Scientist: The target is an amino acid-binding protein from a Rhodospirillaceae bacterium: MPVDVRIAISCADRSGLLATITGRLFDLGADLGDTTFAVIGTSAEFTSMVSLPDTISAEFTKSELSKLDKTKITNISVEPYNLRSTHVEKKHITHQIELHGADRPGLIARLAEVFAEFGANILRMDSEHIVEEYKVNYVIRFEVWIPNTRAKSCLSAADNVASSLGLICKTIAL

The starting design is a 65-residue minibinder: NRQLRRLQQLYQEAQRLIRSGRMTRERNLPYFLEMSQIVDDNPDDPRYREVFREFRQAFREYAAQ

The two are predicted to dock like this:
Amino acid sequence: MPVDVRIAISCADRSGLLATITGRLFDLGADLGDTTFAVIGTSAEFTSMVSLPDTISAEFTKSELSKLDKTKITNISVEPYNLRSTHVEKKHITHQIELHGADRPGLIARLAEVFAEFGANILRMDSEHIVEEYKVNYVIRFEVWIPNTRAKSCLSAADNVASSLGLICKTIAL
Amino acid sequence: NRQLRRLQQLYQEAQRLIRSGRMTRERNLPYFLEMSQIVDDNPDDPRYREVFREFRQAFREYAAQ
């Protein structure tokens, strides 16, 4: 029986890091499920749901991954993960929402509260400061699942919060 | 050198499976595991790492087709 694991790696960013990690997992016979990879500052974060072949243990996988960049890896975990839930409905992204403007304290919290109020699930969120000419702008990106019956209201509420804070809000339905 | 010859033999066997279209991820894994151990046992000789790198690249290219 294949073993399902959750793999998480934190390390200093470098060119080719994702290719190195995923290539070694491929070499080991692993199949990647849901995966995220992001660079924040000088650090990279890799998280993946992975199915390992019967012949490869979680501990062996961790050992092999640790060898890839010993001087730059700051944390690595490979933990068994139980994917056999018959009651879990996988939610997919229904909307992408991008907000752009000046950074303000509590901005992400206020926007997240709107999504929570309407029963939406935030599946991914990132933010960054972007230097444009003579100012620094803040960009926030949400990828969310919003219940179909509440989507218009939810997006209107998010837009109202954005407008009250002087932010431009763009939404794309998928 | 006995271990280097073994490493090269494993690579040649894997190459034959690749050229005949019979290689699979399941069949490749035992080659990877044994070759990886031989390379780990010989860290000071770059020829081991080079053969292993060629092996890994050959299978990845094959699998992408």

What does the site look like?

Colleague: The target offers a helical stretch with G23, R24, F26, D27 and L28, followed by G29 and A30 in a loop and D31 in a strand. Alongside lie the loop residues P53, T55 and I56 and the helical F60, E64 and K67. The binder meets them with its second and third helices. The structures and binding effects are all predictions and may be mistaken.

Scientist: True or false: with F32M, in the binder's second helix, predicted binding falls below that of the parent sequence, our best so far.

Colleague: True, by a wide margin. F32 rests against the target's D27 and L28, while the mutant has no reliable pose. Flexible methionine may be a poor substitute for a flat, rigid ring.

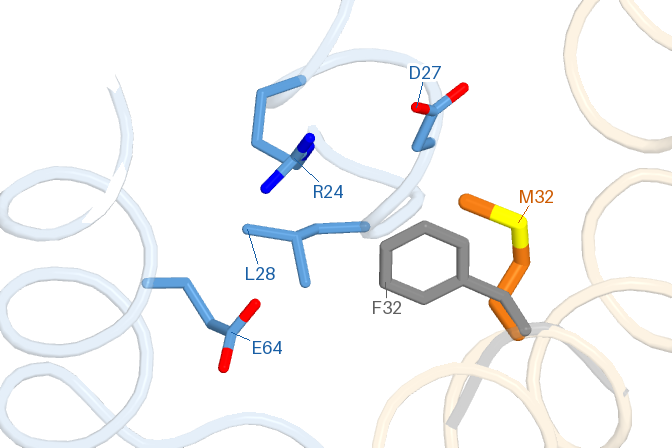
F32M overlaid on the parent's pose near target R24, D27, L28 and E64, with the old side chain gray, the new one orange and the target blue. Dashes in these pictures mark polar contacts in a single prediction; the text counts only contacts that most of the models share.

Scientist: How does F32H compare with the parent sequence?

Colleague: It probably underperforms badly, and its placement is uncertain. Histidine keeps a ring, but a smaller, more polar one, which may suit the target's L28 less well.

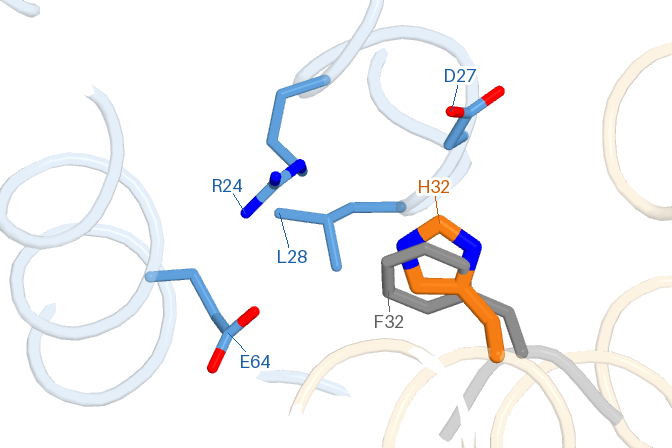
F32H near target R24, D27, L28 and E64.

Scientist: Suppose someone swaps in F59Y, in the third helix. Is that an upgrade?

Colleague: No, a predicted downgrade. F59 lies against the target's F26, and the mutant cannot be placed with confidence. The added hydroxyl may be unwelcome at this nonpolar contact.

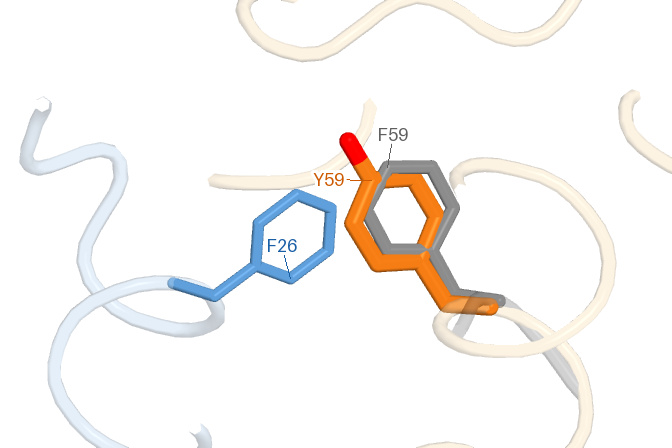
F59Y overlaid on the parent's pose beside target F26.

Scientist: In the model, does L33Q, in the second helix, tighten or loosen the complex?

Colleague: It tightens the modelled complex, so this mutant becomes the parent sequence. Like leucine, glutamine packs against the target's I56 and F60, but its amide also hydrogen-bonds to the backbone of T55. Nearby, the binder's F32 gains contact with F60 and E64, and its S36 bonds to E64, suggesting that the whole helix sits better.

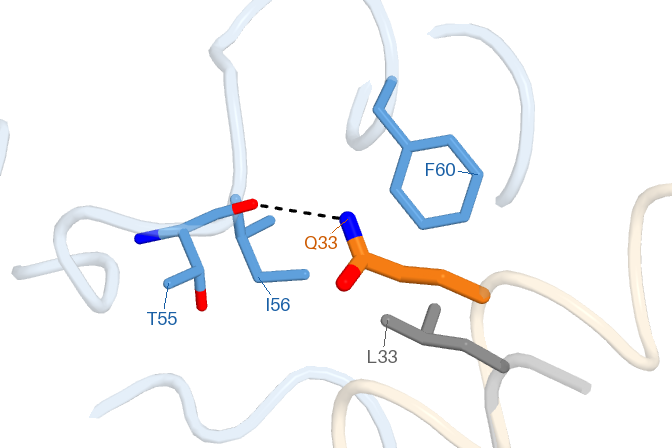
L33Q with target T55, I56 and F60.

Scientist: True or false: R25Q, earlier in that helix, weakens predicted binding.

Colleague: False; it is predicted to bind about as well, and the parent stays. R25 touches the target's F26 and G29, bonds to the G29 and A30 backbone, and forms a salt bridge with D31. Glutamine still touches G29 and bonds to the F26 backbone instead, so the salt bridge seems dispensable.

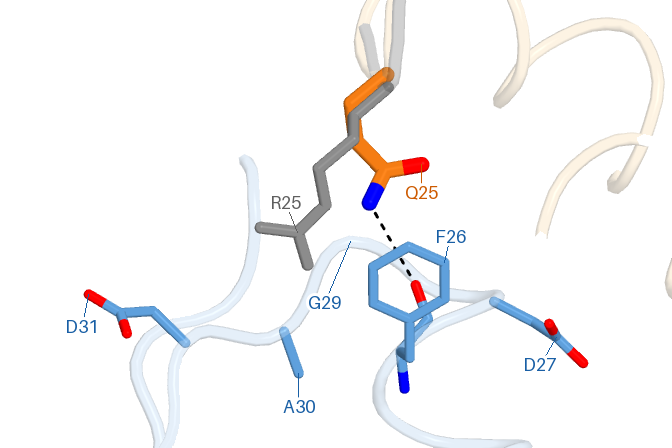
R25Q with target F26, D27, G29, A30 and D31.

Scientist: Evaluate D40L, toward the other end of the helix.

Colleague: It probably falls far short of the parent, with no dependable pose. D40 pairs with the target's K67, though it also sits near the like-charged E64. Leucine removes both effects, and the lost attraction plausibly matters more.

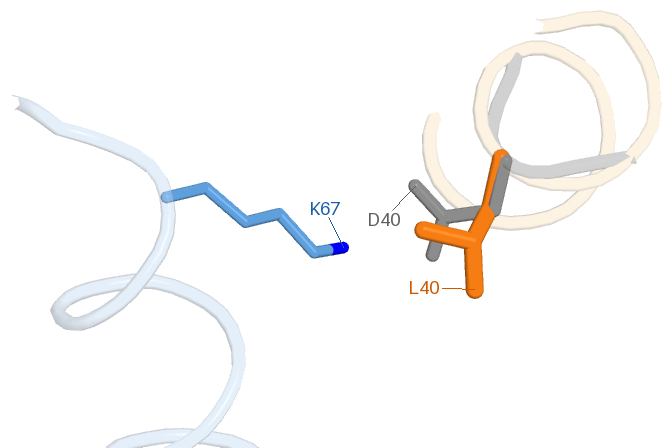
D40L overlaid on the parent's pose beside target K67.

Scientist: Would S36N be an upgrade?

Colleague: No, a steep predicted downgrade. The binder's S36 hydrogen-bonds to the target's E64, whereas the mutant has no settled pose. Asparagine can bond too, but may be too bulky here.

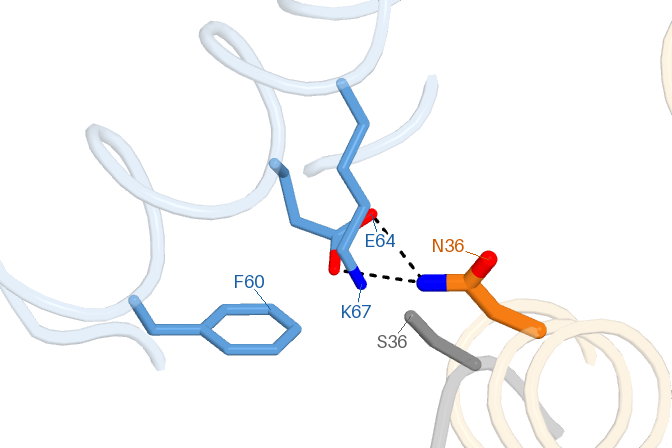
S36N near target F60, E64 and K67.

Scientist: Does F32V tighten or loosen the modelled complex?

Colleague: It loosens it greatly in the prediction, leaving the pose uncertain. F32 now spans the target's R24, D27, L28, F60 and E64. Valine probably lacks the reach, and its branched shape also suits a helix poorly.

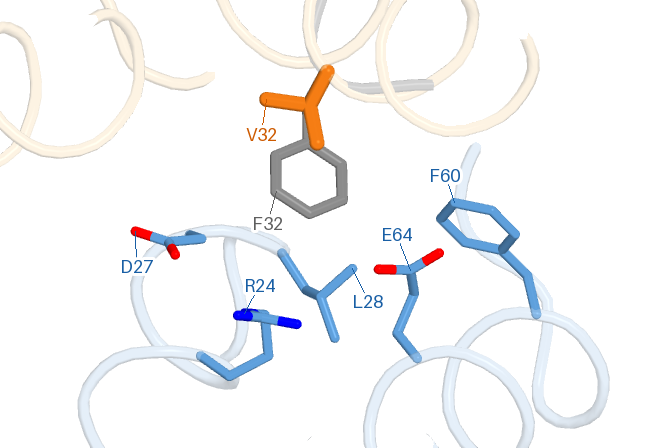
F32V overlaid on the parent's pose near target R24, D27, L28, F60 and E64.

Scientist: True or false: with F32Y, the binder is no longer expected to match the parent's affinity.

Colleague: False; it is predicted to bind better, and the change is carried forward. Tyrosine keeps all the ring's contacts and adds a hydrogen bond to the target's E64, whose carboxylate is a natural partner for a hydroxyl.

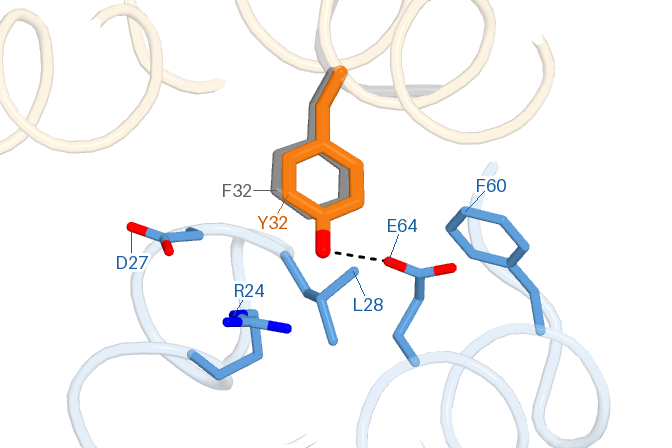
F32Y with target R24, D27, L28, F60 and E64.

Scientist: How does R56K, in the third helix, compare?

Colleague: It probably does much worse. R56 packs against the target's R24 and D27 and forms a salt bridge with D27. Lysine still touches D27 but loses the bridge and the R24 packing, while staying near R24's positive charge. The binder's Y32 loses R24 too. Arginine's broad, flat tip seems to matter beyond its charge.

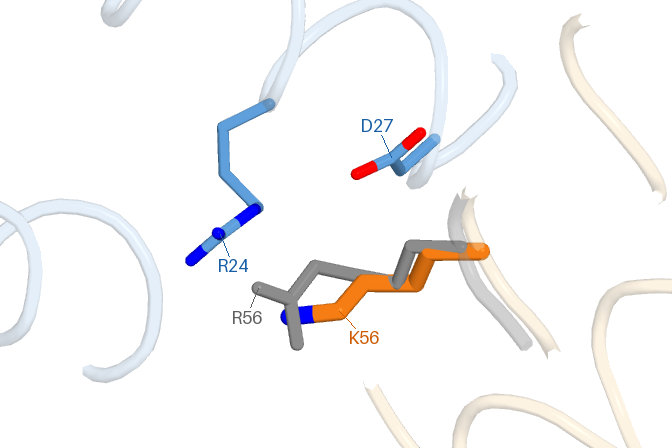
R56K with target R24 and D27.

Scientist: Suppose we take R56Q instead. An upgrade?

Colleague: No, a large predicted downgrade, without a trustworthy pose. Glutamine removes the repulsion from the target's R24 but cannot form the salt bridge to D27, which again points to that bridge's value.

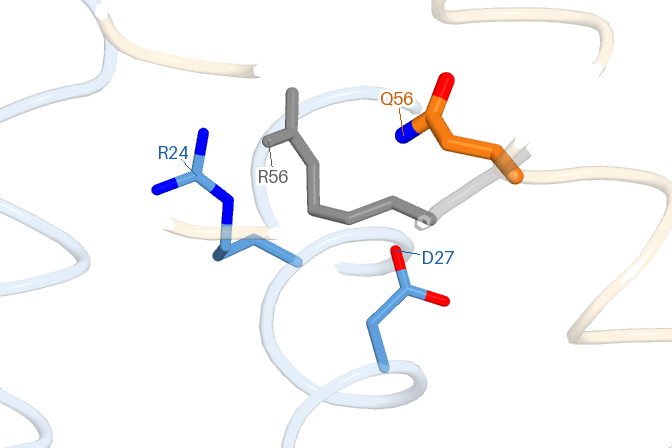
R56Q near target R24 and D27.

Scientist: Does Q33A tighten or loosen the complex?

Colleague: The computed complex is far looser, and its arrangement is unclear. Alanine cannot bond to the target's T55 backbone through its side chain, and is probably too short to cover I56 and F60 as glutamine does.

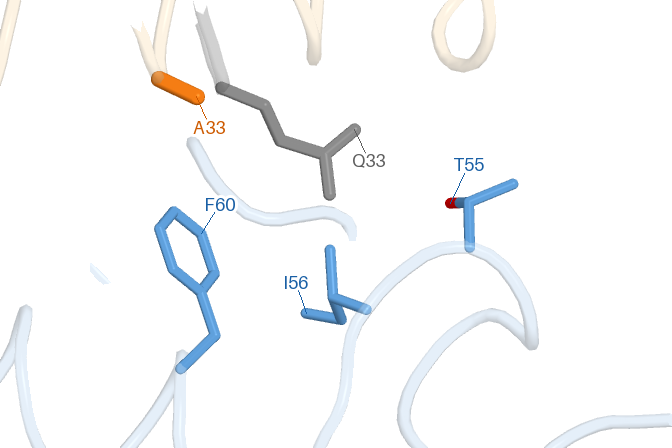
Q33A near target T55, I56 and F60.

Scientist: True or false: R60K, in the third helix, lowers predicted affinity.

Colleague: True, it is expected to bind less well. Both side chains touch the target's F26 and pair with D27. Lysine trades packing on G23 for a bond to its backbone, and no longer sits close to R24's like charge. These contacts don't clearly explain the drop.

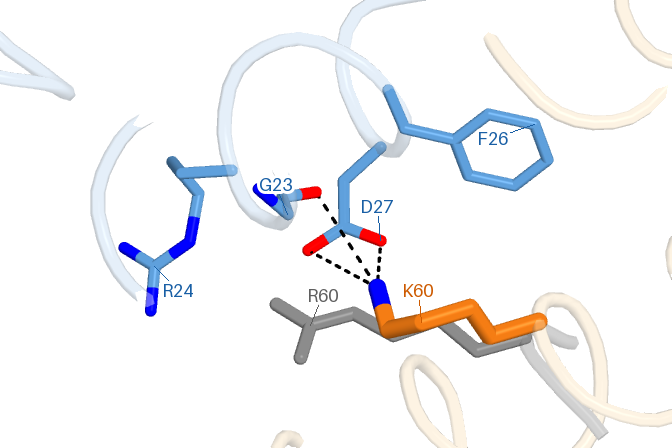
R60K with target G23, R24, F26 and D27.

Scientist: Evaluate R53A, in the same helix.

Colleague: It probably outperforms the parent sequence and takes its place. Neither arginine nor alanine here touches the target steadily, so contacts offer no explanation. Alanine may favor the helix or ease crowding of positive charges, but that is conjecture.

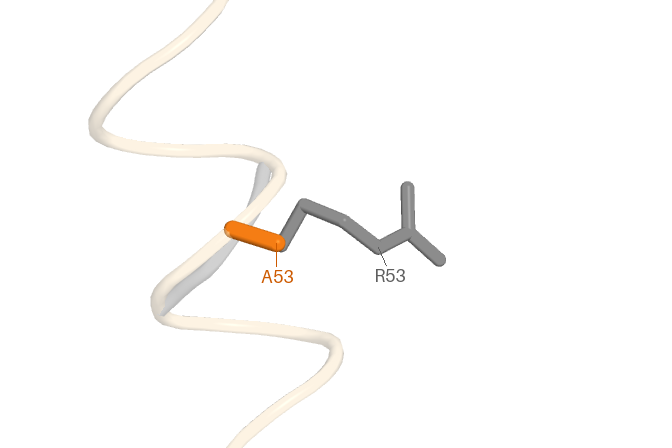
R53A, with no target residue close enough to draw.

Scientist: Would R25Y be an upgrade?

Colleague: No, a major predicted downgrade. Tyrosine gives up arginine's links to the target's A30 and D31, bonds to the F26 backbone and packs on L28 and G29. The binder's L29 shifts from L28 and P53 toward T55, its Y32 loses R24, and its D40 gains packing on K67. Since glutamine does without the salt bridge, the likelier problem is a bulky ring displacing its neighbors.

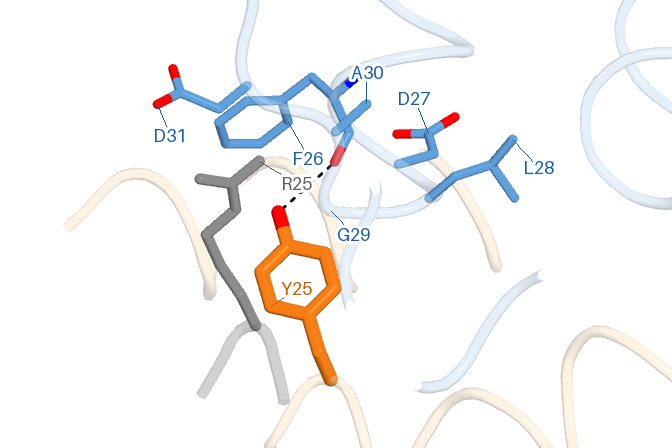
R25Y with target F26, D27, L28, G29, A30 and D31.

Scientist: In the model, which way does S36E move the complex?

Colleague: Toward much weaker predicted binding, with no convincing pose. S36 now hydrogen-bonds to the target's E64 and K67. Glutamate could attract K67 but would repel E64 and, like asparagine, may simply be too large.

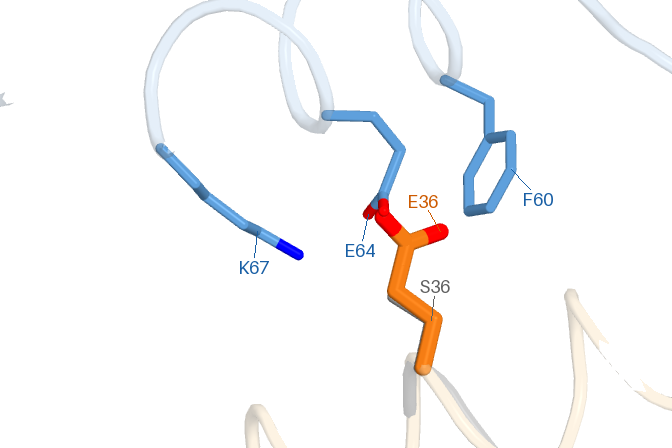
S36E overlaid on the parent's pose near target F60, E64 and K67.

Scientist: True or false: Y32N costs predicted affinity.

Colleague: True, a great deal, and the pose becomes doubtful. Asparagine is polar, but probably too short to replace either the ring's broad packing or its bond to the target's E64.

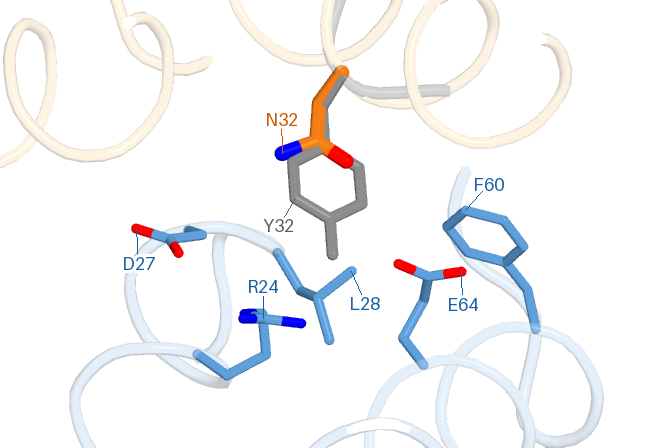
Y32N overlaid on the parent's pose near target R24, D27, L28, F60 and E64.

Scientist: How does R5E, in the first helix, compare?

Colleague: It probably matches the parent, which stays. Neither side chain has lasting contact with the target, which may be why reversing the charge matters so little.

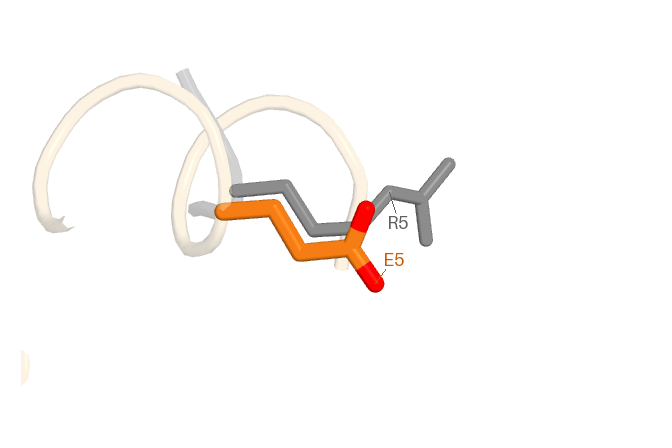
R5E, with no target residue close enough to draw.

Scientist: Suppose someone swaps in Y32F. Is that an upgrade?

Colleague: No, a predicted downgrade. Phenylalanine keeps the same packing but loses the hydrogen bond to the target's E64, which supports crediting the hydroxyl for tyrosine's advantage.

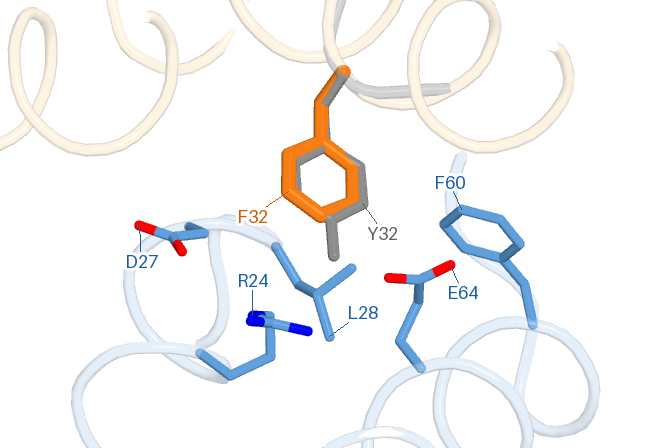
Y32F with target R24, D27, L28, F60 and E64.

Scientist: Which design comes out best overall?

Colleague: The one carrying L33Q, F32Y and R53A, predicted to bind far better than the start, with a confidently modelled interface: NRQLRRLQQLYQEAQRLIRSGRMTRERNLPYYQEMSQIVDDNPDDPRYREVFAEFRQAFREYAAQ

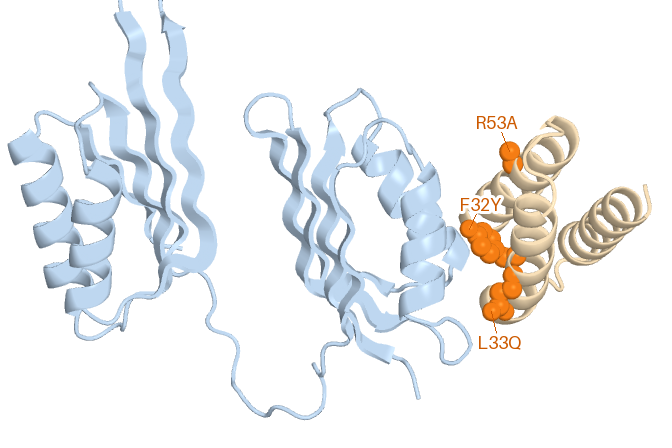
The whole final complex, with the target pale blue, the binder pale orange and side chains that differ from the start as orange spheres.

Scientist: So what does this target want from a binder?

Colleague: The predictions favor packing combined with well-placed polar groups. On the binder's second helix, that means tyrosine at 32 to span the target's L28 and F60 and bond to E64, glutamine at 33 to reach the T55 backbone, a small serine at 36, and aspartate at 40 facing K67. Position 25 accepts arginine or glutamine, and L29 covers a nonpolar patch, though no mutant tests it. On the third helix, they favor arginines at 56 and 60 around the target's D27, phenylalanine at 59 against F26, and alanine at 53, outside the contact surface.

They disfavor smaller or non-aromatic residues at 32, alanine at 33, larger side chains at 36, leucine at 40, tyrosine at 25 or 59, glutamine at 56, and lysine at 56 or 60.